# Mutating a minibinder against a DUF2384 protein

The target is a DUF2384 domain-containing protein from Acetobacteraceae: MYPVTVAKVAAALGGTRTLGAVPSTVGELAEAVAHGLPRGVVREIAANAAPRGKEARQVVADLVVSPATLKRNERLSPSASERAERLARVVALAQQALGDADQARIWLNEPHSLLDGRQPIHVAATDLGARQVERILVNIEYGLPI

The starting binder is: MDEERFRRIKRIVDEAIREGKLKDLFINKKGYFLVRLDGNGRILKLTKEEAEELAKENPKFKEYYEEALRRYRERQ

A model of the two together, with the target as the first chain:
Amino acid sequence: MYPVTVAKVAAALGGTRTLGAVPSTVGELAEAVAHGLPRGVVREIAANAAPRGKEARQVVADLVVSPATLKRNERLSPSASERAERLARVVALAQQALGDADQARIWLNEPHSLLDGRQPIHVAATDLGARQVERILVNIEYGLPI
Amino acid sequence: MDEERFRRIKRIVDEAIREGKLKDLFINKKGYFLVRLDGNGRILKLTKEEAEELAKENPKFKEYYEEALRRYRERQ
């Protein structure tokens, strides 16, 4: 099951303003990723996922694509687009599970013992790590965490 | 209210407070009280009734509870 709606993932990527044609299905999102997402999604992910501050936002932006590559290209490569969608999905799921955007940002950036003391946003930079983070968030949303 | 669940929640919250591990209490858009505990990224979700009863029984939790309510009211 895709753990969060495509609409919420698209919002974390910057919505209509950044994406233009907003995907409404997983298939449409997958096609957009394969085509290459607009580079503006990187700034939107960083704004949603990072603590305030230019340096903190750049650390998160670097998880998707290098600054040099971002500056040279109006579209992300398919591989960078996959990283962007993955982080956006984790961000959207955190916002859903906690019901508060600020608390989601705090949670994503605090060390987590189930992640070997690493911050969830950094763990989510890989496919396997994102699955671990998503599992924790699903547990918060639907489980009994006692 | 499930009394067995409440006793477990109270034990966890009281211990966290004693150890300085209750990091935040906030009310989300759906009205749940969420306790953020240090030490493993743990979030404890309380009903309004559970939060109210804890506030009656633990003066330190009451301080967090009143602050969470003040922030919530400011958003209204």
């Amino acid at each position: 099951m895709y753990p969060v709606t495509v609409a919420k993932v698209a919002a974390a990527l910057g919505g209509t303003r950044t994406l233009g044609a907003v995907p409404s299905t997983v298939g449409e999102l997958a096609e957009a990723v394969a085509h290459g997402l607009p580079r503006g999604v990187v700034r939107e992910i960083a704004a949603n996922a990072a603590p305030r501050g230019k340096e903190a936002r750049q650390v998160v932006a670097d998880l998707v694509v290098s600054p040099a590559t971002l500056k040279r290209n109006e579209r992300l490569s398919p591989s960078a687009s996959e990283r962007a969608e993955r982080l956006a999905r984790v961000v959207a799921l955190a916002q859903q599970a906690l019901g508060d955007a600020d608390q989601a940002r705090i949670w994503l950036n605090e060390p987590h013992s189930l992640l070997d003391g690493r911050q969830p946003i950094h763990v989510a930079a890989t496919d396997l790590g994102a699955r671990q983070v998503e599992r924790i968030l699903v547990n918060i949303e639907y489980g009994l965490p006692i | 209210m499930d009394e067995e669940r409440f006793r477990r929640i109270k034990r966890i919250v009281d211990e966290a407070i004693r150890e300085g591990k209750l990091k935040d209490l906030f009310i989300n858009k759906k009205g749940y009280f969420l306790v953020r505990l240090d030490g493993n990224g743990r979030i404890l979700k309380l009903t309004k009734e559970e939060a109210e009863e804890l506030a009656k029984e633990n003066p330190k939790f009451k301080e967090y509870y009143e602050e969470a309510l003040r922030r919530y009211r400011e958003r209204q």

Every structure and binding outcome here comes from computational prediction rather than measurement.

## Asparagine 28 to leucine, lysine 29 to serine, arginine 36 to tyrosine

Would this variant outcompete the starting binder, our first parent sequence?

Prediction: Plausibly not; they look evenly matched.

The binder shifts. Its Leu28 adds contact with target Leu98, while Tyr36 trades arginine's Ile106 packing and Glu110 salt bridge for a hydrogen bond to target Gln103. Gains and losses may cancel. Only improvements are carried forward, so the parent sequence stays.

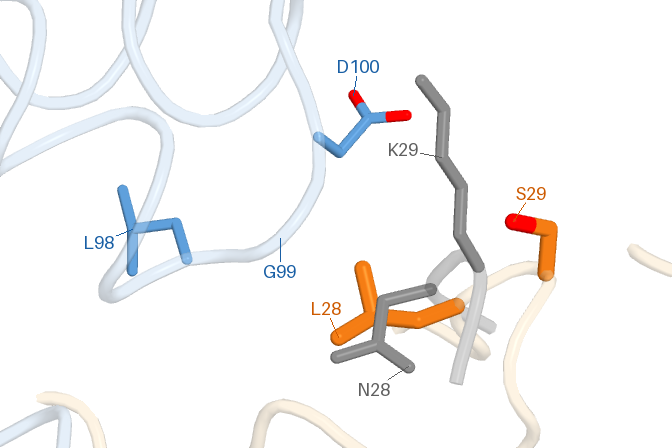
Binder mutations to Leu28 and Ser29, with old side chains gray, new ones orange, and target Leu98, Gly99 and Asp100 blue. In every panel, a dashed line is a polar contact in that particular model; the text goes by what most predictions agree on, which may be fewer bonds.

## Arginine 5 to isoleucine, glycine 39 to leucine, arginine 42 to methionine

How would you describe their impact on binding?

Prediction: Negative, most likely.

Both arginines originally graze target Ile146, while Gly39 has no stable contact. The variant cannot be placed reliably on the target, so contacts cannot explain the loss.

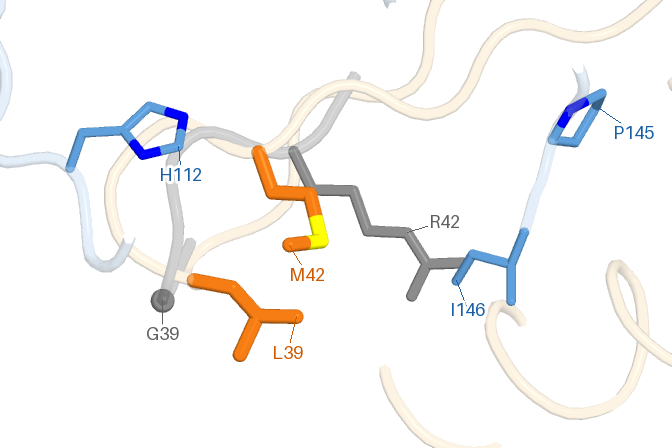
Mutations to Met42 and Leu39, with target His112, Pro145 and Ile146.

## Arginine 5 to aspartate

Is this mutation a help, a hindrance, or neither?

Prediction: Neither, really.

Arg5, in the binder's first helix, only brushes target Leu144 and Ile146, and aspartate makes no lasting contact. In this parent sequence, there seems little to lose.

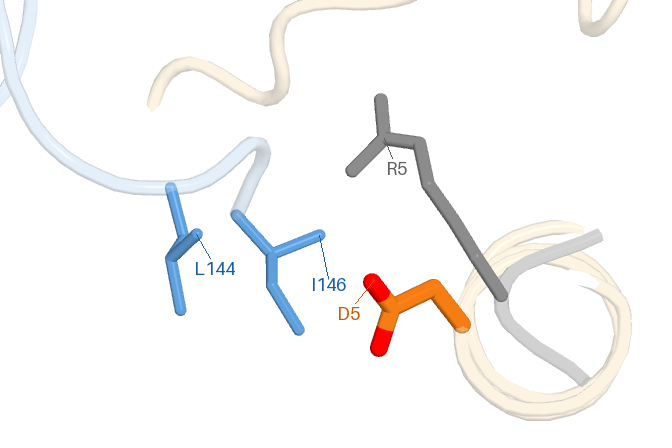
Arginine 5 to aspartate, with target Leu144 and Ile146.

## Lysine 29 to aspartate

Is this bad news for binding?

Prediction: No, good news: modelled binding rises sharply.

Either loop residue only skims target Gly99, so local contacts do not explain the gain. Elsewhere, binder Arg5 and Tyr32 now rest against target Leu144, and Arg5 hydrogen bonds to its backbone, suggesting an indirect effect. This variant becomes the parent sequence.

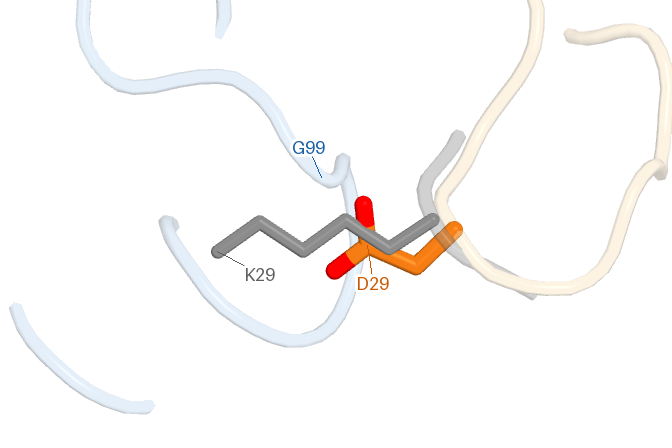
Lysine 29 to aspartate beside target Gly99, with the old binder laid onto the new pose.

## Isoleucine 9 to histidine, asparagine 40 to serine, arginine 71 to glutamate

Would this variant outcompete the parent sequence?

Prediction: No, plausibly it would lose by a wide margin.

His9 hydrogen bonds to the target's Gly143 backbone, Ser40 preserves the bonds to target Ser113, and position 71 stays uninvolved. However, the binder shifts, Arg5 loses its contacts, and Asp29 approaches target Asp100. Repulsion between those negative charges may contribute.

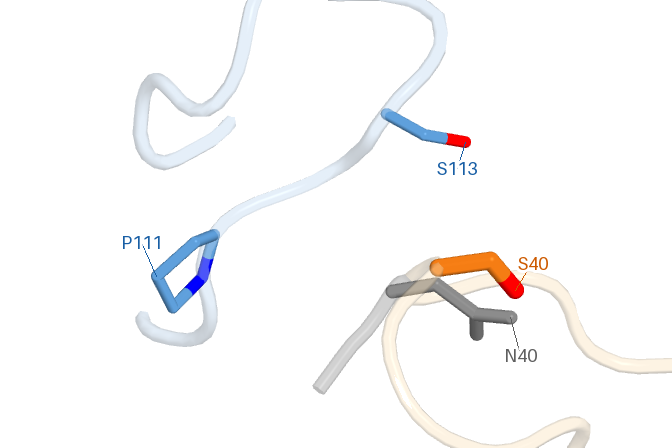
Asparagine 40 to serine, with target Pro111 and Ser113.

## Leucine 34 to methionine, leucine 44 to tyrosine, arginine 75 to lysine

What impact would you expect on binding?

Prediction: Positive, most likely.

On the third strand, Leu44 simply lies against target Ile146; Tyr44 hydrogen bonds to that residue's backbone and covers Pro145. Aromatic rings often pair well with proline. Met34 retains contact with target Leu98, while Lys75 gives up the salt bridge to target Asp100. Binder Arg5, Arg8 and Ile9 also settle around Pro145. No single mutation can take the credit here, and all three enter the parent sequence.

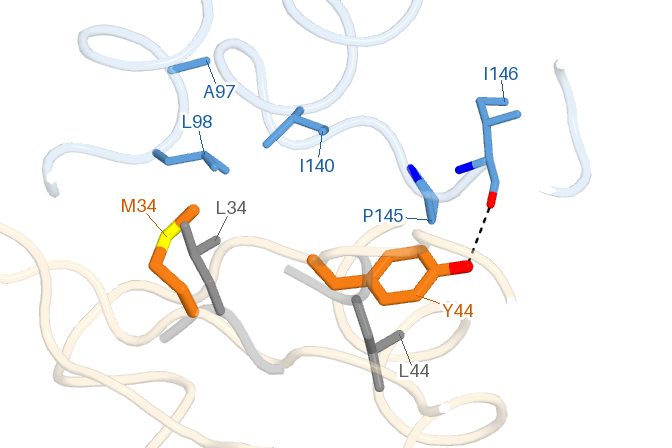
Mutations to Tyr44 and Met34, with target Leu98, Pro145 and Ile146.

## Isoleucine 9 to histidine, aspartate 24 to glutamine, arginine 42 to glutamine

What is your verdict: help, hindrance, or neither?

Prediction: A hindrance.

Gln24 gains a hydrogen bond to target Gln103, but His9 leaves target Pro145. Gln42 loses arginine's hold on target Ser113, Leu114 and Ile146. The new bond apparently cannot compensate.

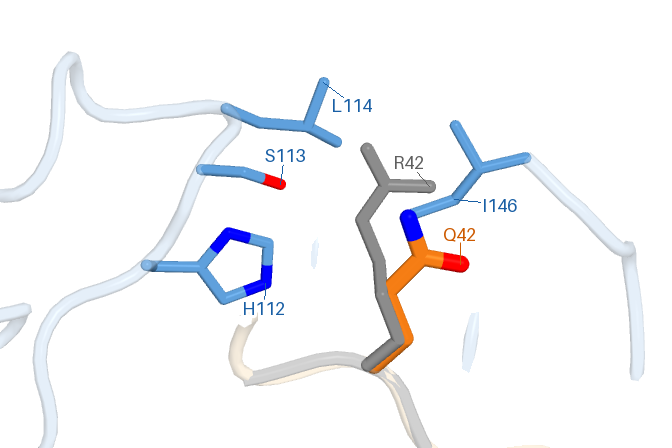
Arginine 42 to glutamine, with target Ser113, Leu114 and Ile146.

## Arginine 5 to asparagine, glycine 41 to threonine, arginine 42 to valine

Frankly, are these mutations bad news?

Prediction: Yes, binding is expected to suffer.

Asn5 lets go of target Gly143 and Pro145. Thr41 and Val42 still touch the target, but without their predecessors' hydrogen bonds, and the surrounding binder loop changes partners. Branched side chains may suit this loop poorly, though the effects are entangled.

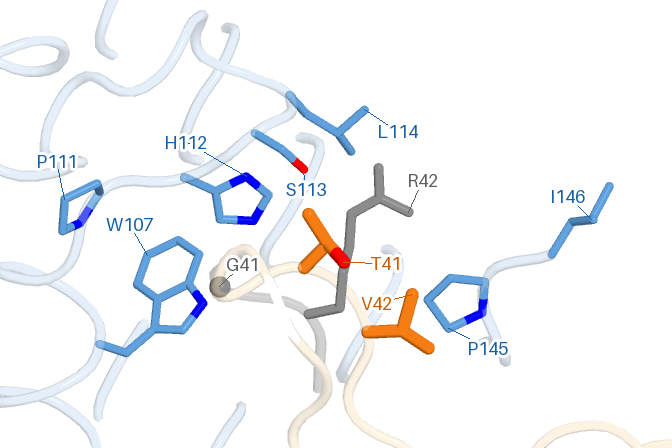
Mutations to Val42 and Thr41, with target His112, Ser113 and Pro145.

## Tyrosine 44 to phenylalanine

Would this variant beat the parent sequence for the target?

Prediction: No, plausibly it would lose.

Phenylalanine lacks only the hydroxyl. It touches target Ile146 but loses the bond to its backbone and the fit against Pro145, while binder Ile9 and Arg42 also shed contacts. The hydroxyl probably helps position the target's tail.

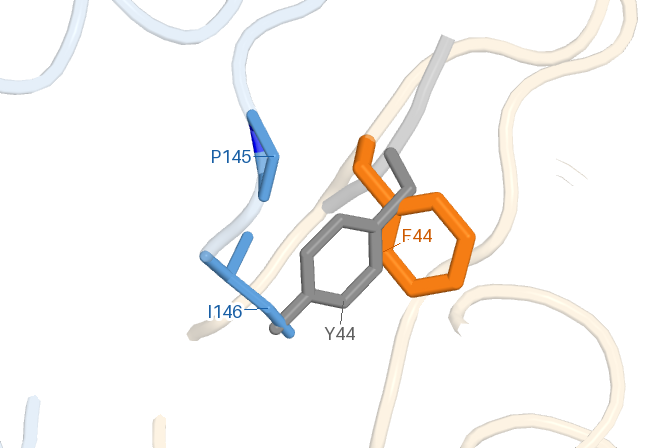
Tyrosine 44 to phenylalanine, with target Pro145 and Ile146.

## Arginine 42 to glutamine

How would you describe this mutation's impact on its own?

Prediction: Negative, most likely.

Arg42 links the target's Ser113 and Leu114 to its terminal Ile146. Shorter, neutral glutamine merely grazes target His112 and Ile146, and binder Tyr44 loses its hydrogen bond too. Spanning both segments seems to require arginine's reach or charge.

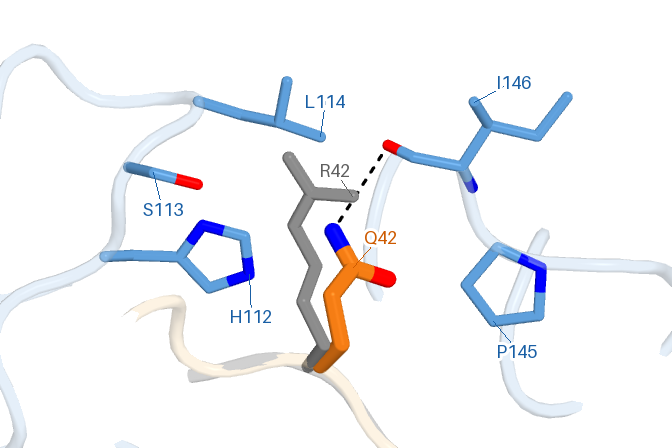
Arginine 42 to glutamine, with target His112, Ser113, Leu114 and Ile146.

## Arginine 5 to glutamate, asparagine 28 to glutamine, aspartate 29 to serine

Do these mutations help, hinder, or do neither?

Prediction: They hinder, severely.

Glu5 cannot donate arginine's hydrogen bond to the target's Gly143 backbone, and the longer Gln28 loses both bonding and packing with target Leu98. Ser29 keeps the backbone pairing with target Gly99 and adds a bond. The lost anchors may matter, as may removing the earlier beneficial aspartate.

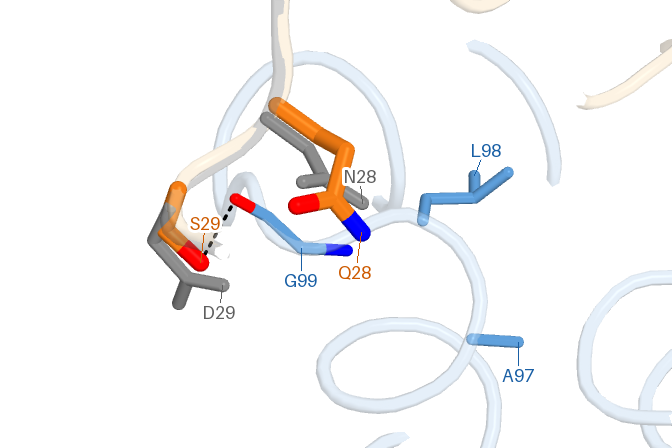
Mutations to Gln28 and Ser29, with target Ala97, Leu98 and Gly99.

## Asparagine 40 to lysine

Does this spell trouble for binding?

Prediction: Yes, modelled binding suffers.

Lys40 keeps the backbone pairing with target Ser113 but loses another hydrogen bond to it. Nearby, binder Arg42 releases target Leu114 and Ile146, suggesting that lysine unsettles the loop.

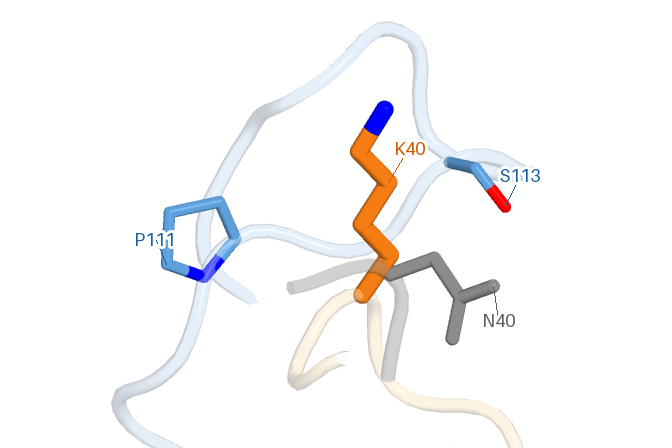
Asparagine 40 to lysine, with target Pro111 and Ser113.

## Lysine 10 to arginine

Would this variant outcompete the parent sequence?

Prediction: Plausibly not; they look evenly matched.

Neither residue at this first-helix position steadily touches the target, and the charge is conserved. A new contact between binder Phe26 and target Asp100 brings no evident advantage.

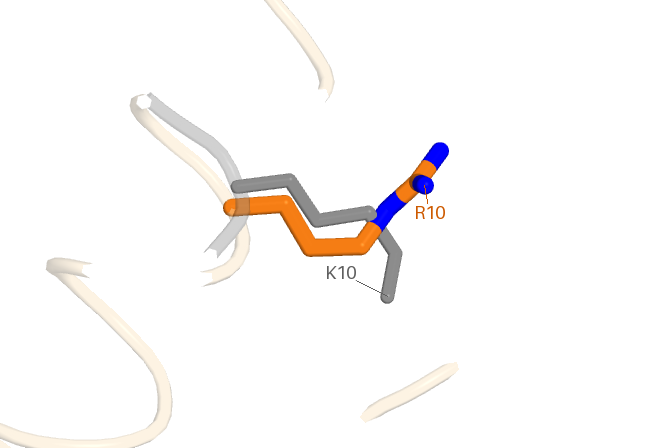
Lysine 10 to arginine, with no target residue close enough to draw.

## Lysine 45 to glutamine

How would you rate the effect on binding?

Prediction: Negligible, most likely.

On the third strand, glutamine preserves lysine's hydrogen bond to the target's Glu141 backbone, though contact with Gly143 lapses. A neutral donor appears sufficient. The parent sequence keeps lysine.

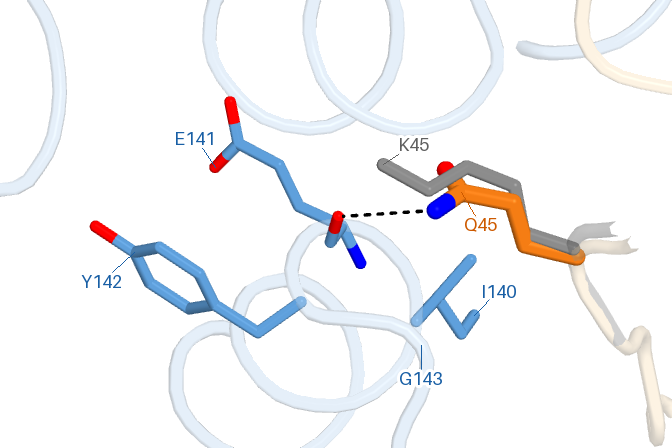
Lysine 45 to glutamine, with target Glu141 and Gly143.

## Arginine 5 to phenylalanine, aspartate 24 to glutamate, aspartate 29 to glycine

Could you call these a help, a hindrance, or neither?

Prediction: A major hindrance.

Phe5 lies against target Gly143 and Pro145 without arginine's hydrogen bond. Position 24 still only brushes target Gln103. Gly29 retains the backbone bond to target Gly99 but loses the packing, and may make the binder loop too flexible. The blame cannot be apportioned.

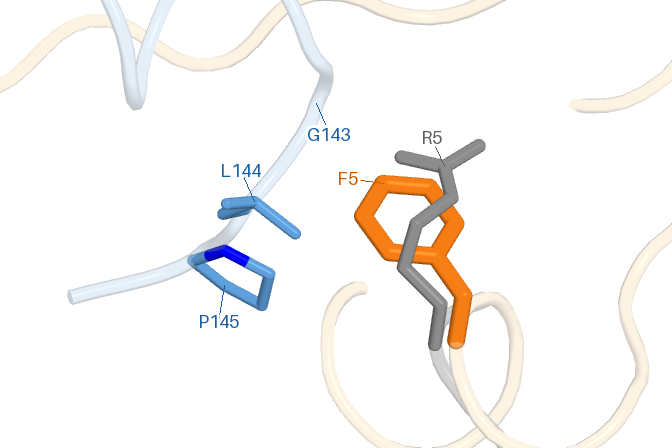
Arginine 5 to phenylalanine, with target Gly143, Leu144 and Pro145.

## Arginine 8 to alanine, isoleucine 43 to valine, tyrosine 44 to phenylalanine

Is this combination bad news?

Prediction: Yes, computed binding weakens.

Each mutation trims a side chain. Ala8 no longer reaches target Pro145, Val43 keeps target Leu98 and Ile140 but misses Trp107, and Phe44 lacks the bond to target Ile146. Since Phe44 alone is unfavorable, the cost of the others remains uncertain.

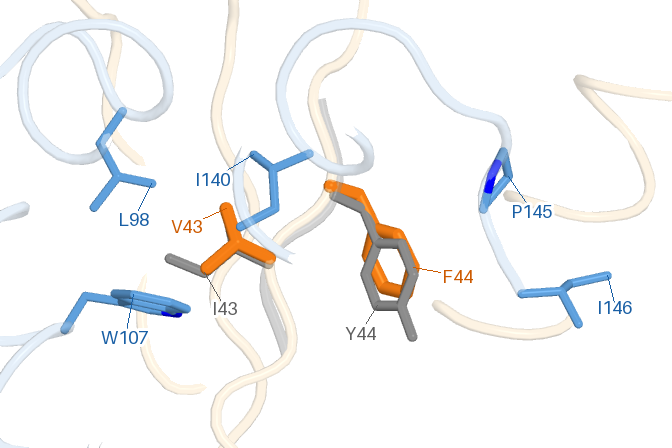
Mutations to Val43 and Phe44, with target Leu98, Trp107, Ile140 and Pro145.

## Arginine 5 to alanine, isoleucine 12 to glutamine, lysine 23 to glutamate

Would this variant win out over the parent sequence?

Prediction: No, plausibly it would lose heavily.

Ala5 forfeits the bond to target Gly143, and Gln12 loses a faint contact with target Pro145. On the first strand, Glu23 breaks the salt bridge with target Glu110 and may repel it. Binder Arg42 also disengages, so several losses probably combine.

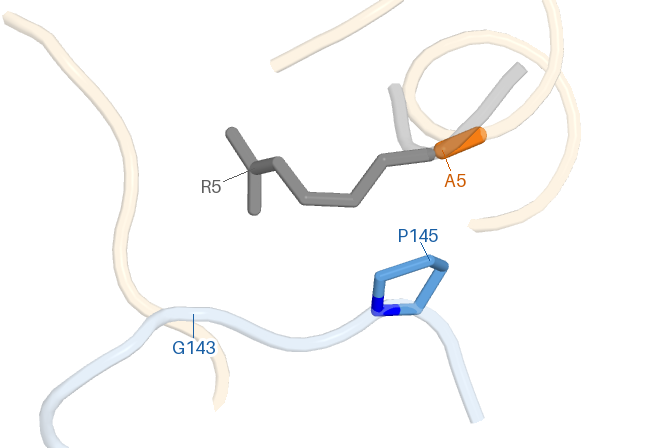
Arginine 5 to alanine, with target Gly143 and Pro145.

## Arginine 36 to asparagine

How would you describe the impact on binding?

Prediction: Strongly negative, most likely.

From the second strand, Arg36 hydrogen bonds to the side chain and backbone of target Gln103 and forms a salt bridge with Glu110. Short, neutral asparagine does none of this. The earlier Tyr36 variant holds level, perhaps because it still reaches Gln103, although its pose and other residues differ.

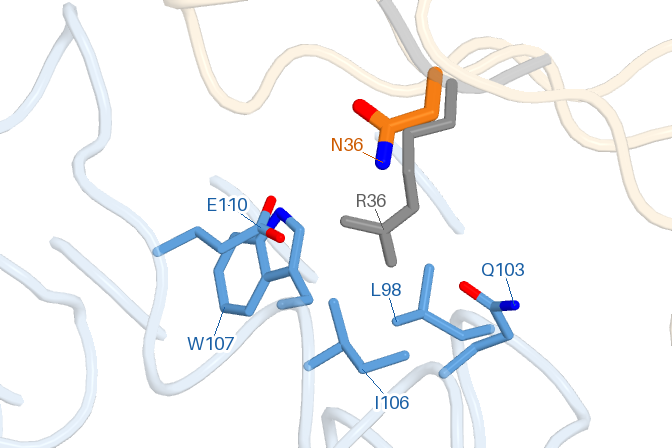
Arginine 36 to asparagine, with target Gln103, Ile106 and Glu110.

## Glycine 41 to serine

What is your verdict: help, hindrance, or neither?

Prediction: A hindrance.

Serine keeps the backbone bond to target Trp107 and adds bonds to Glu110 and Pro111, but loses the one to His112. Binder Asn40 and Arg5 also lose hydrogen bonds. As with Thr41, a side chain here may disturb how the loop sits.

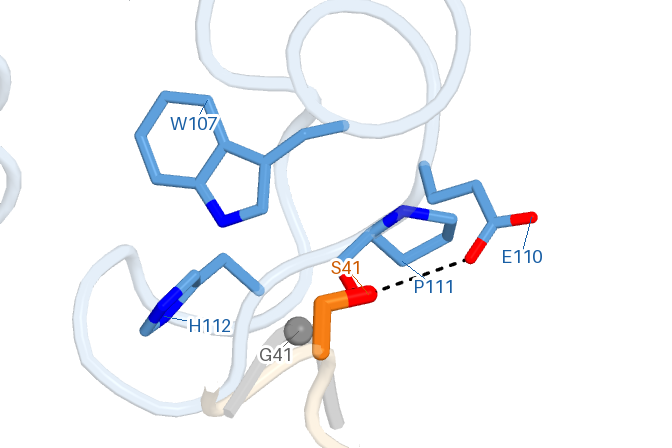
Glycine 41 to serine, with target Trp107, Glu110, Pro111 and His112.

## What this target wants from a binder

The best design is: MDEERFRRIKRIVDEAIREGKLKDLFINDKGYFMVRLDGNGRIYKLTKEEAEELAKENPKFKEYYEEALRRYREKQ

It carries lysine 29 to aspartate, leucine 34 to methionine, leucine 44 to tyrosine and arginine 75 to lysine. Its predicted binding is far better than the starting binder's, with a confidently modelled interface.

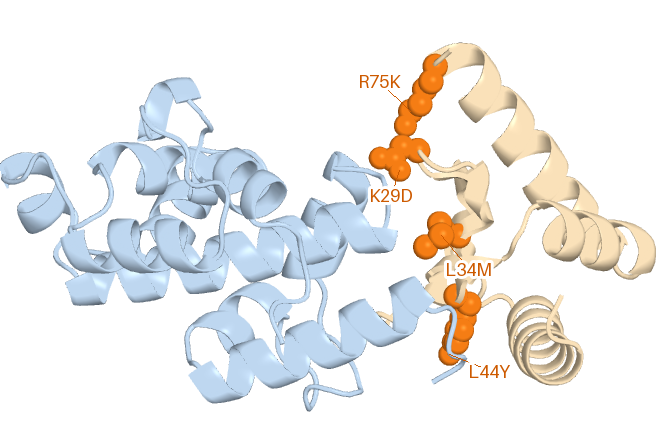
The final complex, with the target pale blue, the binder pale orange and mutated side chains as orange spheres.

The predictions favor a hydrophobic center ringed by polar anchors. Binder Ile43 meets target Leu98, Trp107 and Ile140, with Met34 also against Leu98. Long, positive Arg36 and Lys23 pair with target Glu110, while short, polar Asn28 and Asp29 follow the target backbone at Leu98 and Gly99.

At the target's tail, they favor an aromatic ring with a hydroxyl at binder position 44, arginine at 42 and probably at 5, and a hydrogen bond donor at 45. Against the target's loop around His112 and Ser113, they prefer Asn40 and Gly41.

They argue against short, neutral replacements for Arg36 or Arg42, removing Tyr44's hydroxyl, lysine at 40, and a side chain at 41, even one that offers new hydrogen bonds.